# Mutating an antibody Fv against a bacterial cytochrome c

The starting design was an antibody Fv with its light chain against an acidic, helical face of a bacterial cytochrome c and its heavy chain over the neighbouring loops.

Target sequence: MDRGVIIYEDFCMNCHLVDGEGVENVIPPLALSDFLMKNREESLKVVKFGQSGKIVVNGKTYNGTMTAMGLTGQEIADVMNYITNSFGNSNAIKFTEQEVLKIEK

Starting design: VH: EVQLVESGAEVKKPGSSVKVSCKASGYTFTSYFIHWVRQAPGQGLEWMGGIYPKKDYTYYAQKFQGRVTITADESTSTAYMELSSLRSEDTAVYYCARLILGYNNELDVWGQGTTVTVSS VL: QSALTQPASVSGSLGQSVTISCTGTSSDRRALQFFSWYQQHPGKAPNLMIYETNRPSGVSNRFSGSKSGNTASLTISGLQAEDEADYYCSSVGSRFSIVFGGGTKLTVL

Every structure and binding effect described here was computed, not measured. Numbering is sequential along each chain.

Light-chain R29, R30 and R95 formed salt bridges with target E75, D10 and E9, respectively, while light-chain F96 lay across target M13, N14, L17 and V18. Heavy-chain CDR-H2 covered target L17, V18, D19 and E21, and CDR-H3 reached target V23 and T65. Each mutant was compared with the parent sequence, meaning the best design so far, and its mutations were carried forward only where stated.

## Light-chain R95G

R95 in CDR-L3 rested against target E9 and M13 and paired with the charge of E9. With glycine there, predicted affinity fell. The mutant had no reliable pose, so the loss of that salt bridge is only a plausible explanation.

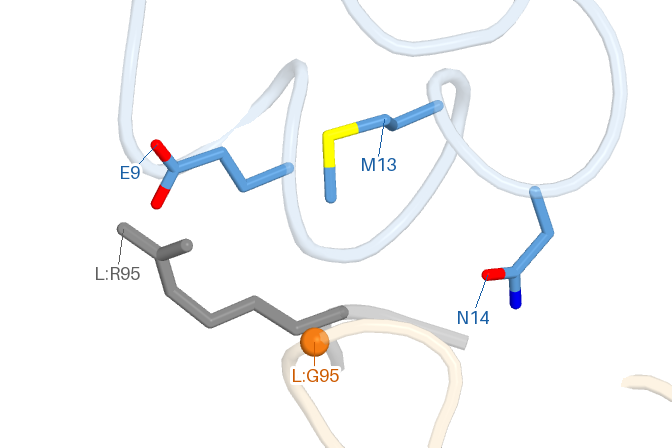
Light-chain R95G near target E9, M13 and N14, with the old side chain gray, the new one orange and target residues blue. In every panel, a dashed line is a polar contact in that particular model; only those that persist from model to model count as bonds in the text.

## Heavy-chain Y52W

Y52 in CDR-H2 leaned on target L17. Tryptophan left the modelled interaction about as strong as before. It kept L17 and reached target E21, but heavy-chain Y103 left target T65, and light-chain R30 traded its salt bridge with target D10 for a hydrogen bond to that residue's backbone. Gains and losses may have cancelled.

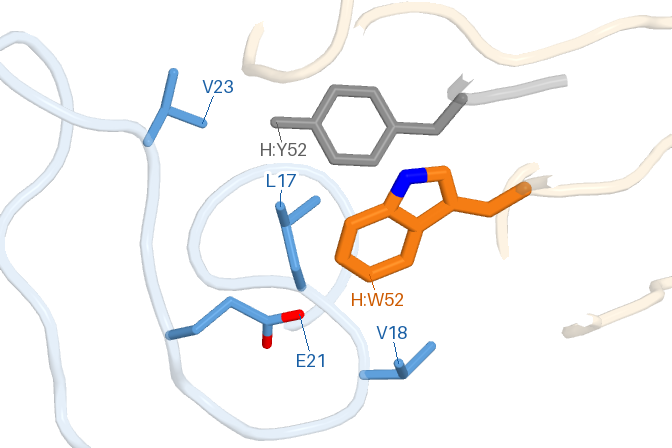
Heavy-chain Y52W with target L17, V18, E21 and V23.

## Heavy-chain Y52F + light-chain G93I

Y52 touched target L17, and the backbone of G93 in CDR-L3 hydrogen-bonded to target N14. This mutant was far less likely to bind, by the model. It could not be placed with confidence. Isoleucine may have crowded the approach to N14, though neither mutation was tested alone.

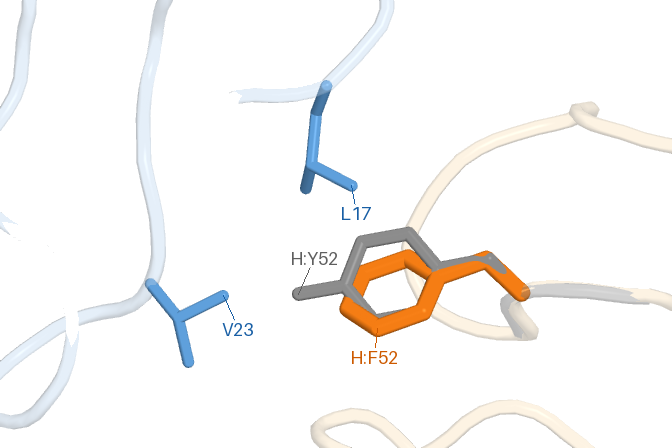
Heavy-chain Y52F, laid onto the parent's pose, with target L17 and V23.

## Heavy-chain Y103T

Y103 in CDR-H3 sat against target T65. The threonine mutant came out about level in the prediction. The shorter side chain made no lasting target contact, suggesting that the T65 contact contributed little in this parent.

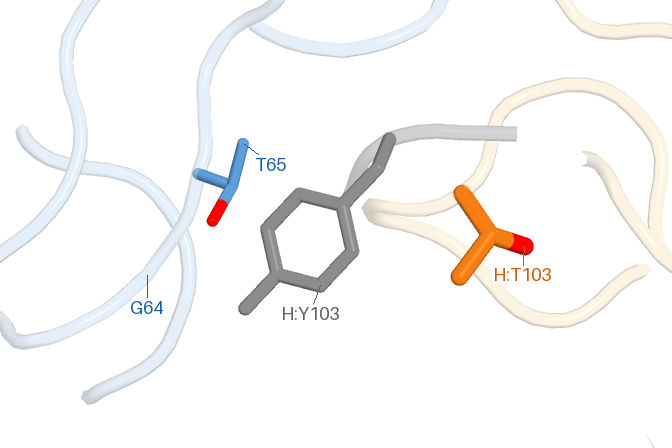
Heavy-chain Y103T beside target G64 and T65.

## Heavy-chain F33L+L101Y

F33 in CDR-H1 grazed target L17, and L101 in CDR-H3 rested on target V23. Predicted affinity fell sharply. No dependable pose emerged, so contacts could not explain the drop or assign it to either mutation.

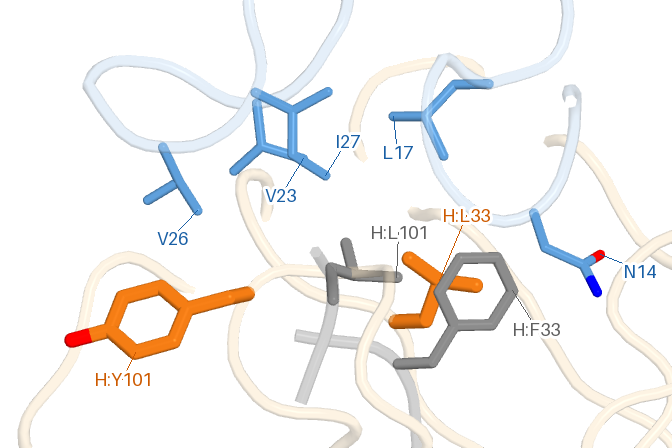
Heavy-chain F33L+L101Y with target N14, L17, V23, V26 and I27.

## Light-chain S94I

S94 in CDR-L3 lay against target D10. The mutant was predicted to bind better and became the parent sequence. Isoleucine kept the D10 contact, while heavy-chain L101 gained target L17 and heavy-chain Y103 settled on target V26, hydrogen-bonding to its backbone. Because the gains lay elsewhere, the branched side chain may have helped seat the whole Fv.

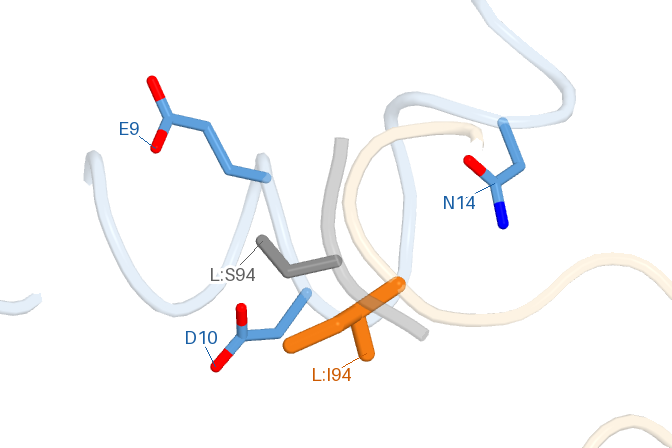
Light-chain S94I near target E9, D10 and N14.

## Heavy-chain N105Q + light-chain V92I

N105 in CDR-H3 hydrogen-bonded to the backbone of target N14, a residue that V92 in CDR-L3 only brushed. The modelled interaction got stronger, and both mutations were kept. Their own contacts were unchanged, but the backbone of light-chain R95 gained a hydrogen bond to N14. The slightly larger side chains perhaps adjusted the fit around it.

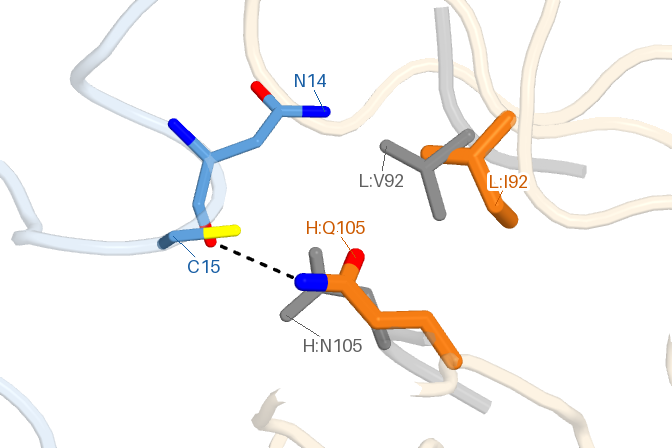
Heavy-chain N105Q + light-chain V92I around target N14 and C15.

## Heavy-chain Y57R+E106P + light-chain R95G

Y57 in CDR-H2 covered target V18 and hydrogen-bonded to D19 and E21, whereas E106 in CDR-H3 had no stable target contact. R95 engaged target E9, D10, M13 and N14. The combination came out behind in the prediction. R57 kept V18 and formed a salt bridge with D19, but G95 merely skimmed M13 and N14. Losing the tyrosine's hydrogen bonds and the R95 salt bridges probably outweighed that gain.

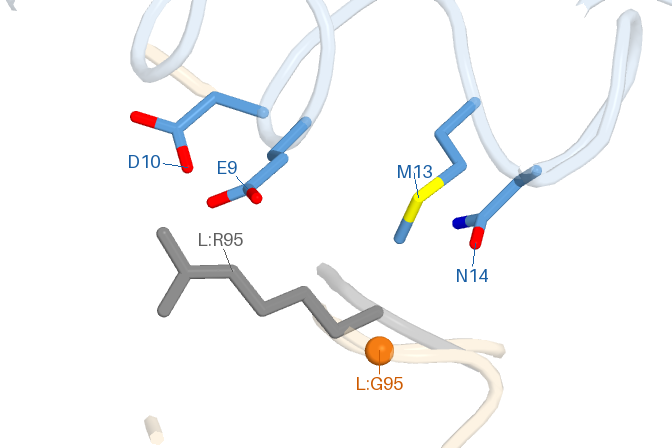
Light-chain R95G with target E9, D10, M13 and N14.

## Heavy-chain G102L

G102 in CDR-H3 lightly touched target C15, V26 and I27. With leucine, the Fv was predicted to bind worse. L102 only grazed V26, and neighbouring Y103 lost its contact with I27 and its hydrogen bond to the V26 backbone. The loop may need glycine's small size or flexibility.

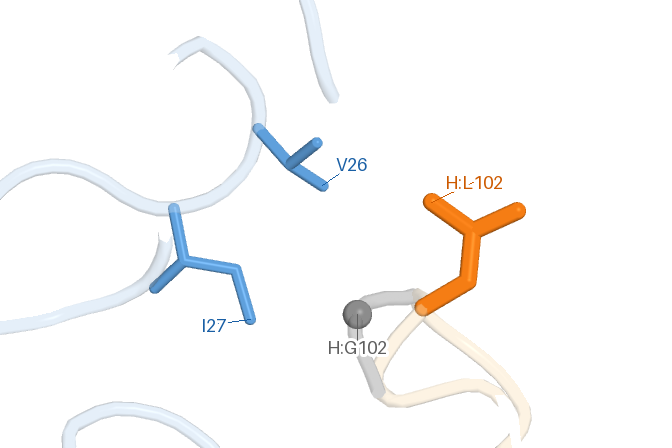
Heavy-chain G102L beside target V26 and I27.

## Heavy-chain Y57R+Q105P + light-chain R95F

Y57 hydrogen-bonded to target D19 and E21, Q105 bonded to the target N14 backbone, and R95 paired with target E9 and D10. The modelled interaction got much weaker. R57 bridged to D19, P105 lost hold of the target, and F95 touched E9 and M13 without a charge pair. The combined loss of polar contacts was the likely cause.

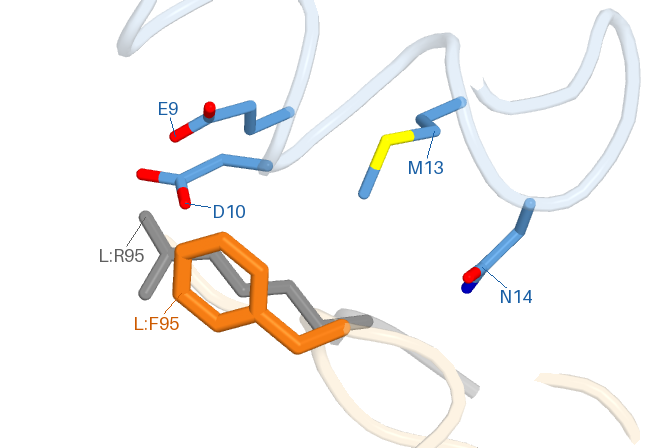
Light-chain R95F with target E9, D10, M13 and N14.

## Heavy-chain E106P + light-chain A31G+F35L

Neither E106 in CDR-H3 nor A31 and F35 in CDR-L1 touched the target consistently. Predicted affinity rose, and all three mutations entered the parent sequence. The new residues also made no steady contact, but light-chain F34 now met target C15, and heavy-chain Y57 and L101 pressed against target E21 and V23, respectively. Light-chain R95 lost its backbone bond to target N14. An indirect effect on loop shape seemed likely, with no single mutation identifiable as its source.

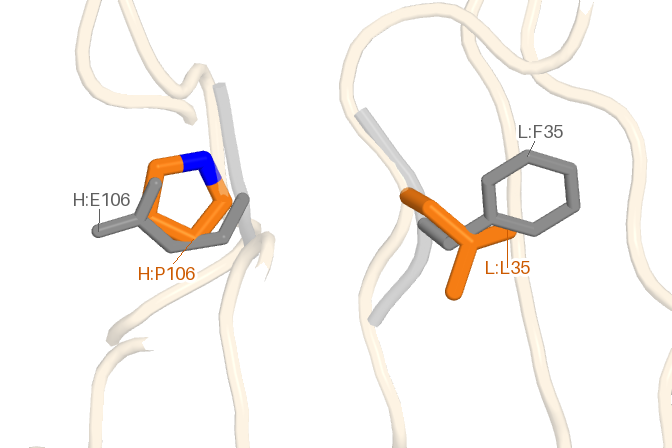
Heavy-chain E106P + light-chain F35L, with no target residue near enough to draw.

## Heavy-chain Y52E + light-chain F34V

Y52 lay on target L17, and F34 in CDR-L1 on target C15. The pair came out far behind in the prediction. E52 put a negative charge near target E21, V34 fell out of contact, and heavy-chain Y57 lost its hydrogen bonds to target D19 and E21. Charge repulsion and lost aromatic packing could both have contributed.

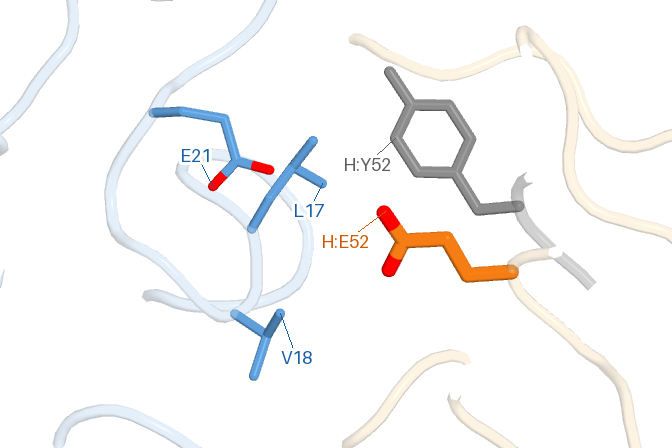
Heavy-chain Y52E near target L17, V18 and E21.

## Heavy-chain Y57R + light-chain Q33G+R95G

Y57 held target V18, D19 and E21, Q33 in CDR-L1 brushed target N14, and R95 engaged target E9 and M13. By the model, this mutant was much less likely to bind. R57 retained only V18, G33 had no steady contact, and G95 lost the E9 salt bridge. Polar anchors disappeared on both chains, which probably explained the drop.

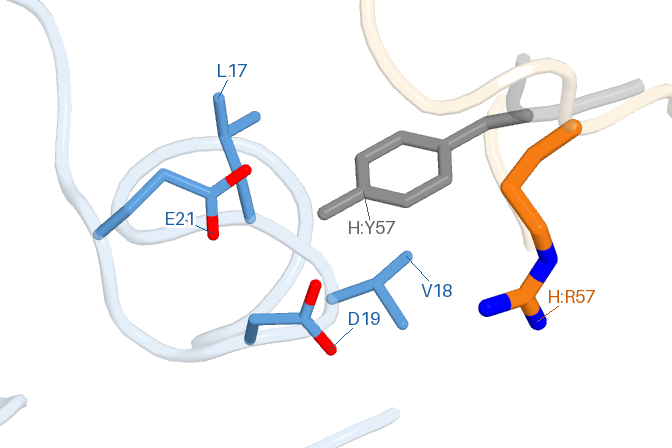
Heavy-chain Y57R with target L17, V18, D19 and E21.

## Heavy-chain G102L + light-chain I94L+R95Q

G102 skimmed target C15, V23, V26 and I27, I94 touched target D10, and R95 met target E9 and M13. Predicted affinity fell steeply. L102 rested on V26, L94 on D10 and Q95 on M13, but the E9 salt bridge was gone. Heavy-chain Y103 again lost its bond to the V26 backbone, so a disturbed CDR-H3 may have compounded the missing charge.

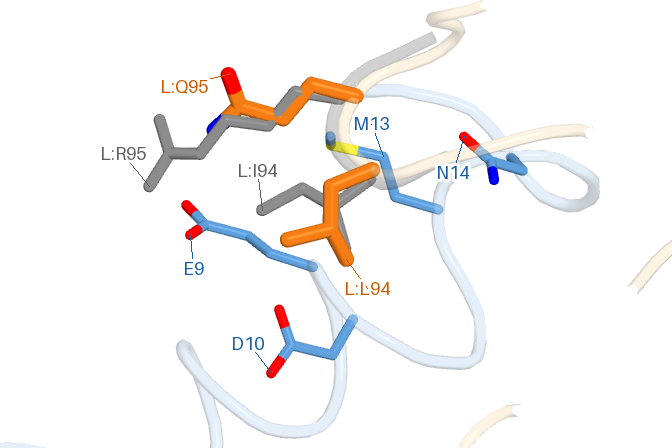
Light-chain I94L+R95Q near target E9, D10, M13 and N14.

## Heavy-chain Y103F

Y103 now spread across target V26, I27, G64 and T65 and hydrogen-bonded to the V26 backbone. Predicted affinity was essentially unchanged with phenylalanine. The ring kept V26, I27 and G64 while losing T65 and the hydrogen bond, suggesting that the hydroxyl was dispensable. Loss of that bond alone was therefore unlikely to explain the G102L result.

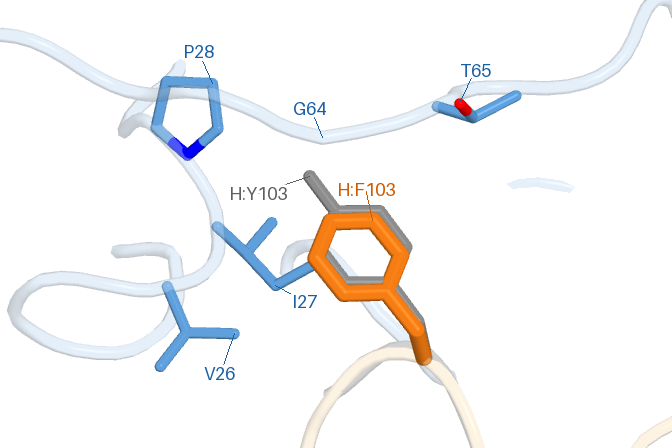
Heavy-chain Y103F among target V26, I27, P28, G64 and T65.

## Heavy-chain Y57R + light-chain I94S+F96L

Y57 engaged target V18, D19 and E21, I94 touched target D10, and F96 in CDR-L3 covered target M13, N14, L17 and V18. The modelled interaction got weaker. R57 paired with D19 and S94 hydrogen-bonded to D10, but L96 no longer reached L17 or V18. Reduced hydrophobic coverage may have mattered, although the mutant also reversed the earlier S94I gain and removed the tyrosine's hydrogen bonds.

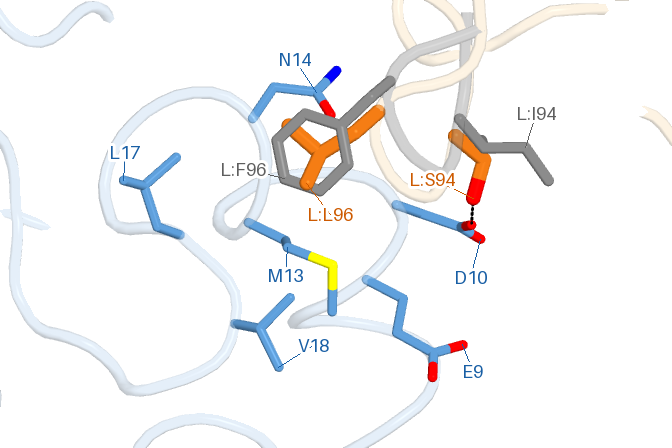
Light-chain I94S+F96L with target E9, D10, M13, N14, L17 and V18.

## Heavy-chain Y57R

Y57 lay against target V18 and E21, hydrogen-bonding to E21 and to both the side chain and backbone of D19. Arginine alone was predicted to bind worse. It kept V18 and made a salt bridge with D19, but gave up E21. Even on this acidic loop, a complementary charge apparently could not replace the tyrosine's fit.

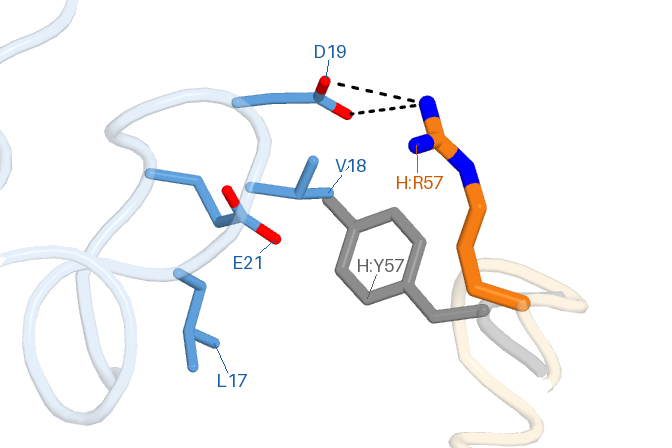
Heavy-chain Y57R beside target L17, V18, D19 and E21.

## Light-chain R29G+I94R

R29 in CDR-L1 lay on target F11, hydrogen-bonded to the G70 backbone and formed a salt bridge with E75, while I94 touched target D10. The mutant came out far behind in the prediction. R94 gained a salt bridge with D10, but G29 kept none of the arginine's contacts. That loss was a plausible cause, though it was not separated from the replacement of I94.

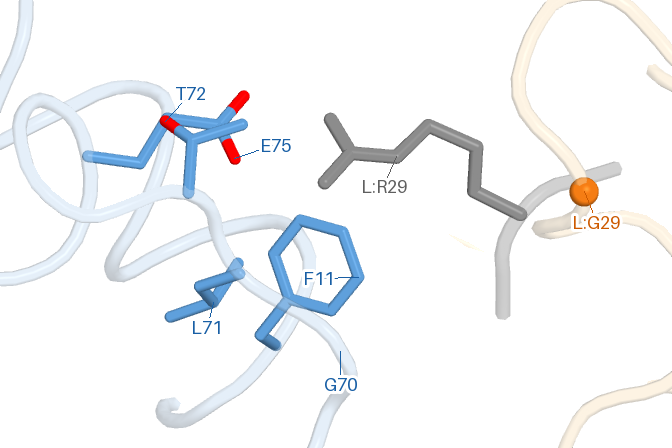
Light-chain R29G with target F11, G70, L71, T72 and E75.

## The final design and what this target wants

The best design carried heavy-chain N105Q+E106P and light-chain A31G+F35L+V92I+S94I. It was predicted to bind far better than the start, with a confidently modelled interface.

Final design: VH: EVQLVESGAEVKKPGSSVKVSCKASGYTFTSYFIHWVRQAPGQGLEWMGGIYPKKDYTYYAQKFQGRVTITADESTSTAYMELSSLRSEDTAVYYCARLILGYNQPLDVWGQGTTVTVSS VL: QSALTQPASVSGSLGQSVTISCTGTSSDRRGLQFLSWYQQHPGKAPNLMIYETNRPSGVSNRFSGSKSGNTASLTISGLQAEDEADYYCSSIGIRFSIVFGGGTKLTVL

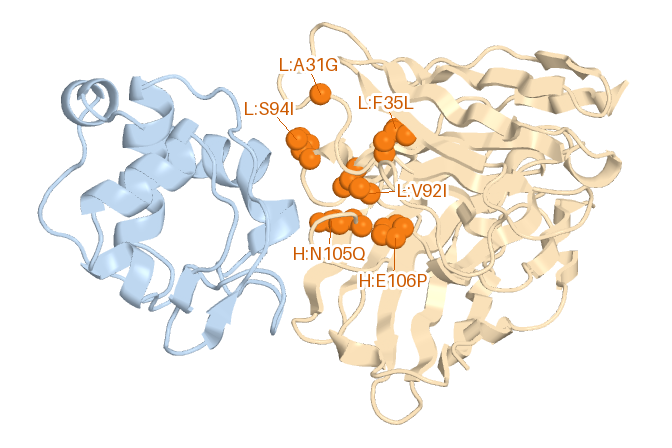
The final complex, with the target pale blue, the binder pale orange and side chains that differ from the start as orange spheres.

On the helical face, the predictions favored arginines at light-chain 29 and 95, facing target E75 and E9, and isoleucine at light-chain 94 against target D10. The best design also had aromatic light-chain F34 and F96 over target C15 and the M13, L17 and V18 patch. Target N14 was held by heavy-chain Q105 and the backbones of light-chain G93 and F96. Of these positions, only light-chain 94 and 95 were tested singly.

On the target's loops, the predictions favored tyrosine at heavy-chain 57 for target D19 and E21, and glycine at heavy-chain 102. Heavy-chain 52 accepted tyrosine or tryptophan against target L17, and heavy-chain 103 did not need its hydroxyl. Residues outside direct contact were also worth varying.

The predictions argued against removing the light-chain arginines, adding bulk at heavy-chain G102 or, less certainly, light-chain G93, and probably against placing an acid near target E21. They also disfavored trading a well-fitted tyrosine for arginine merely because the surface opposite was acidic.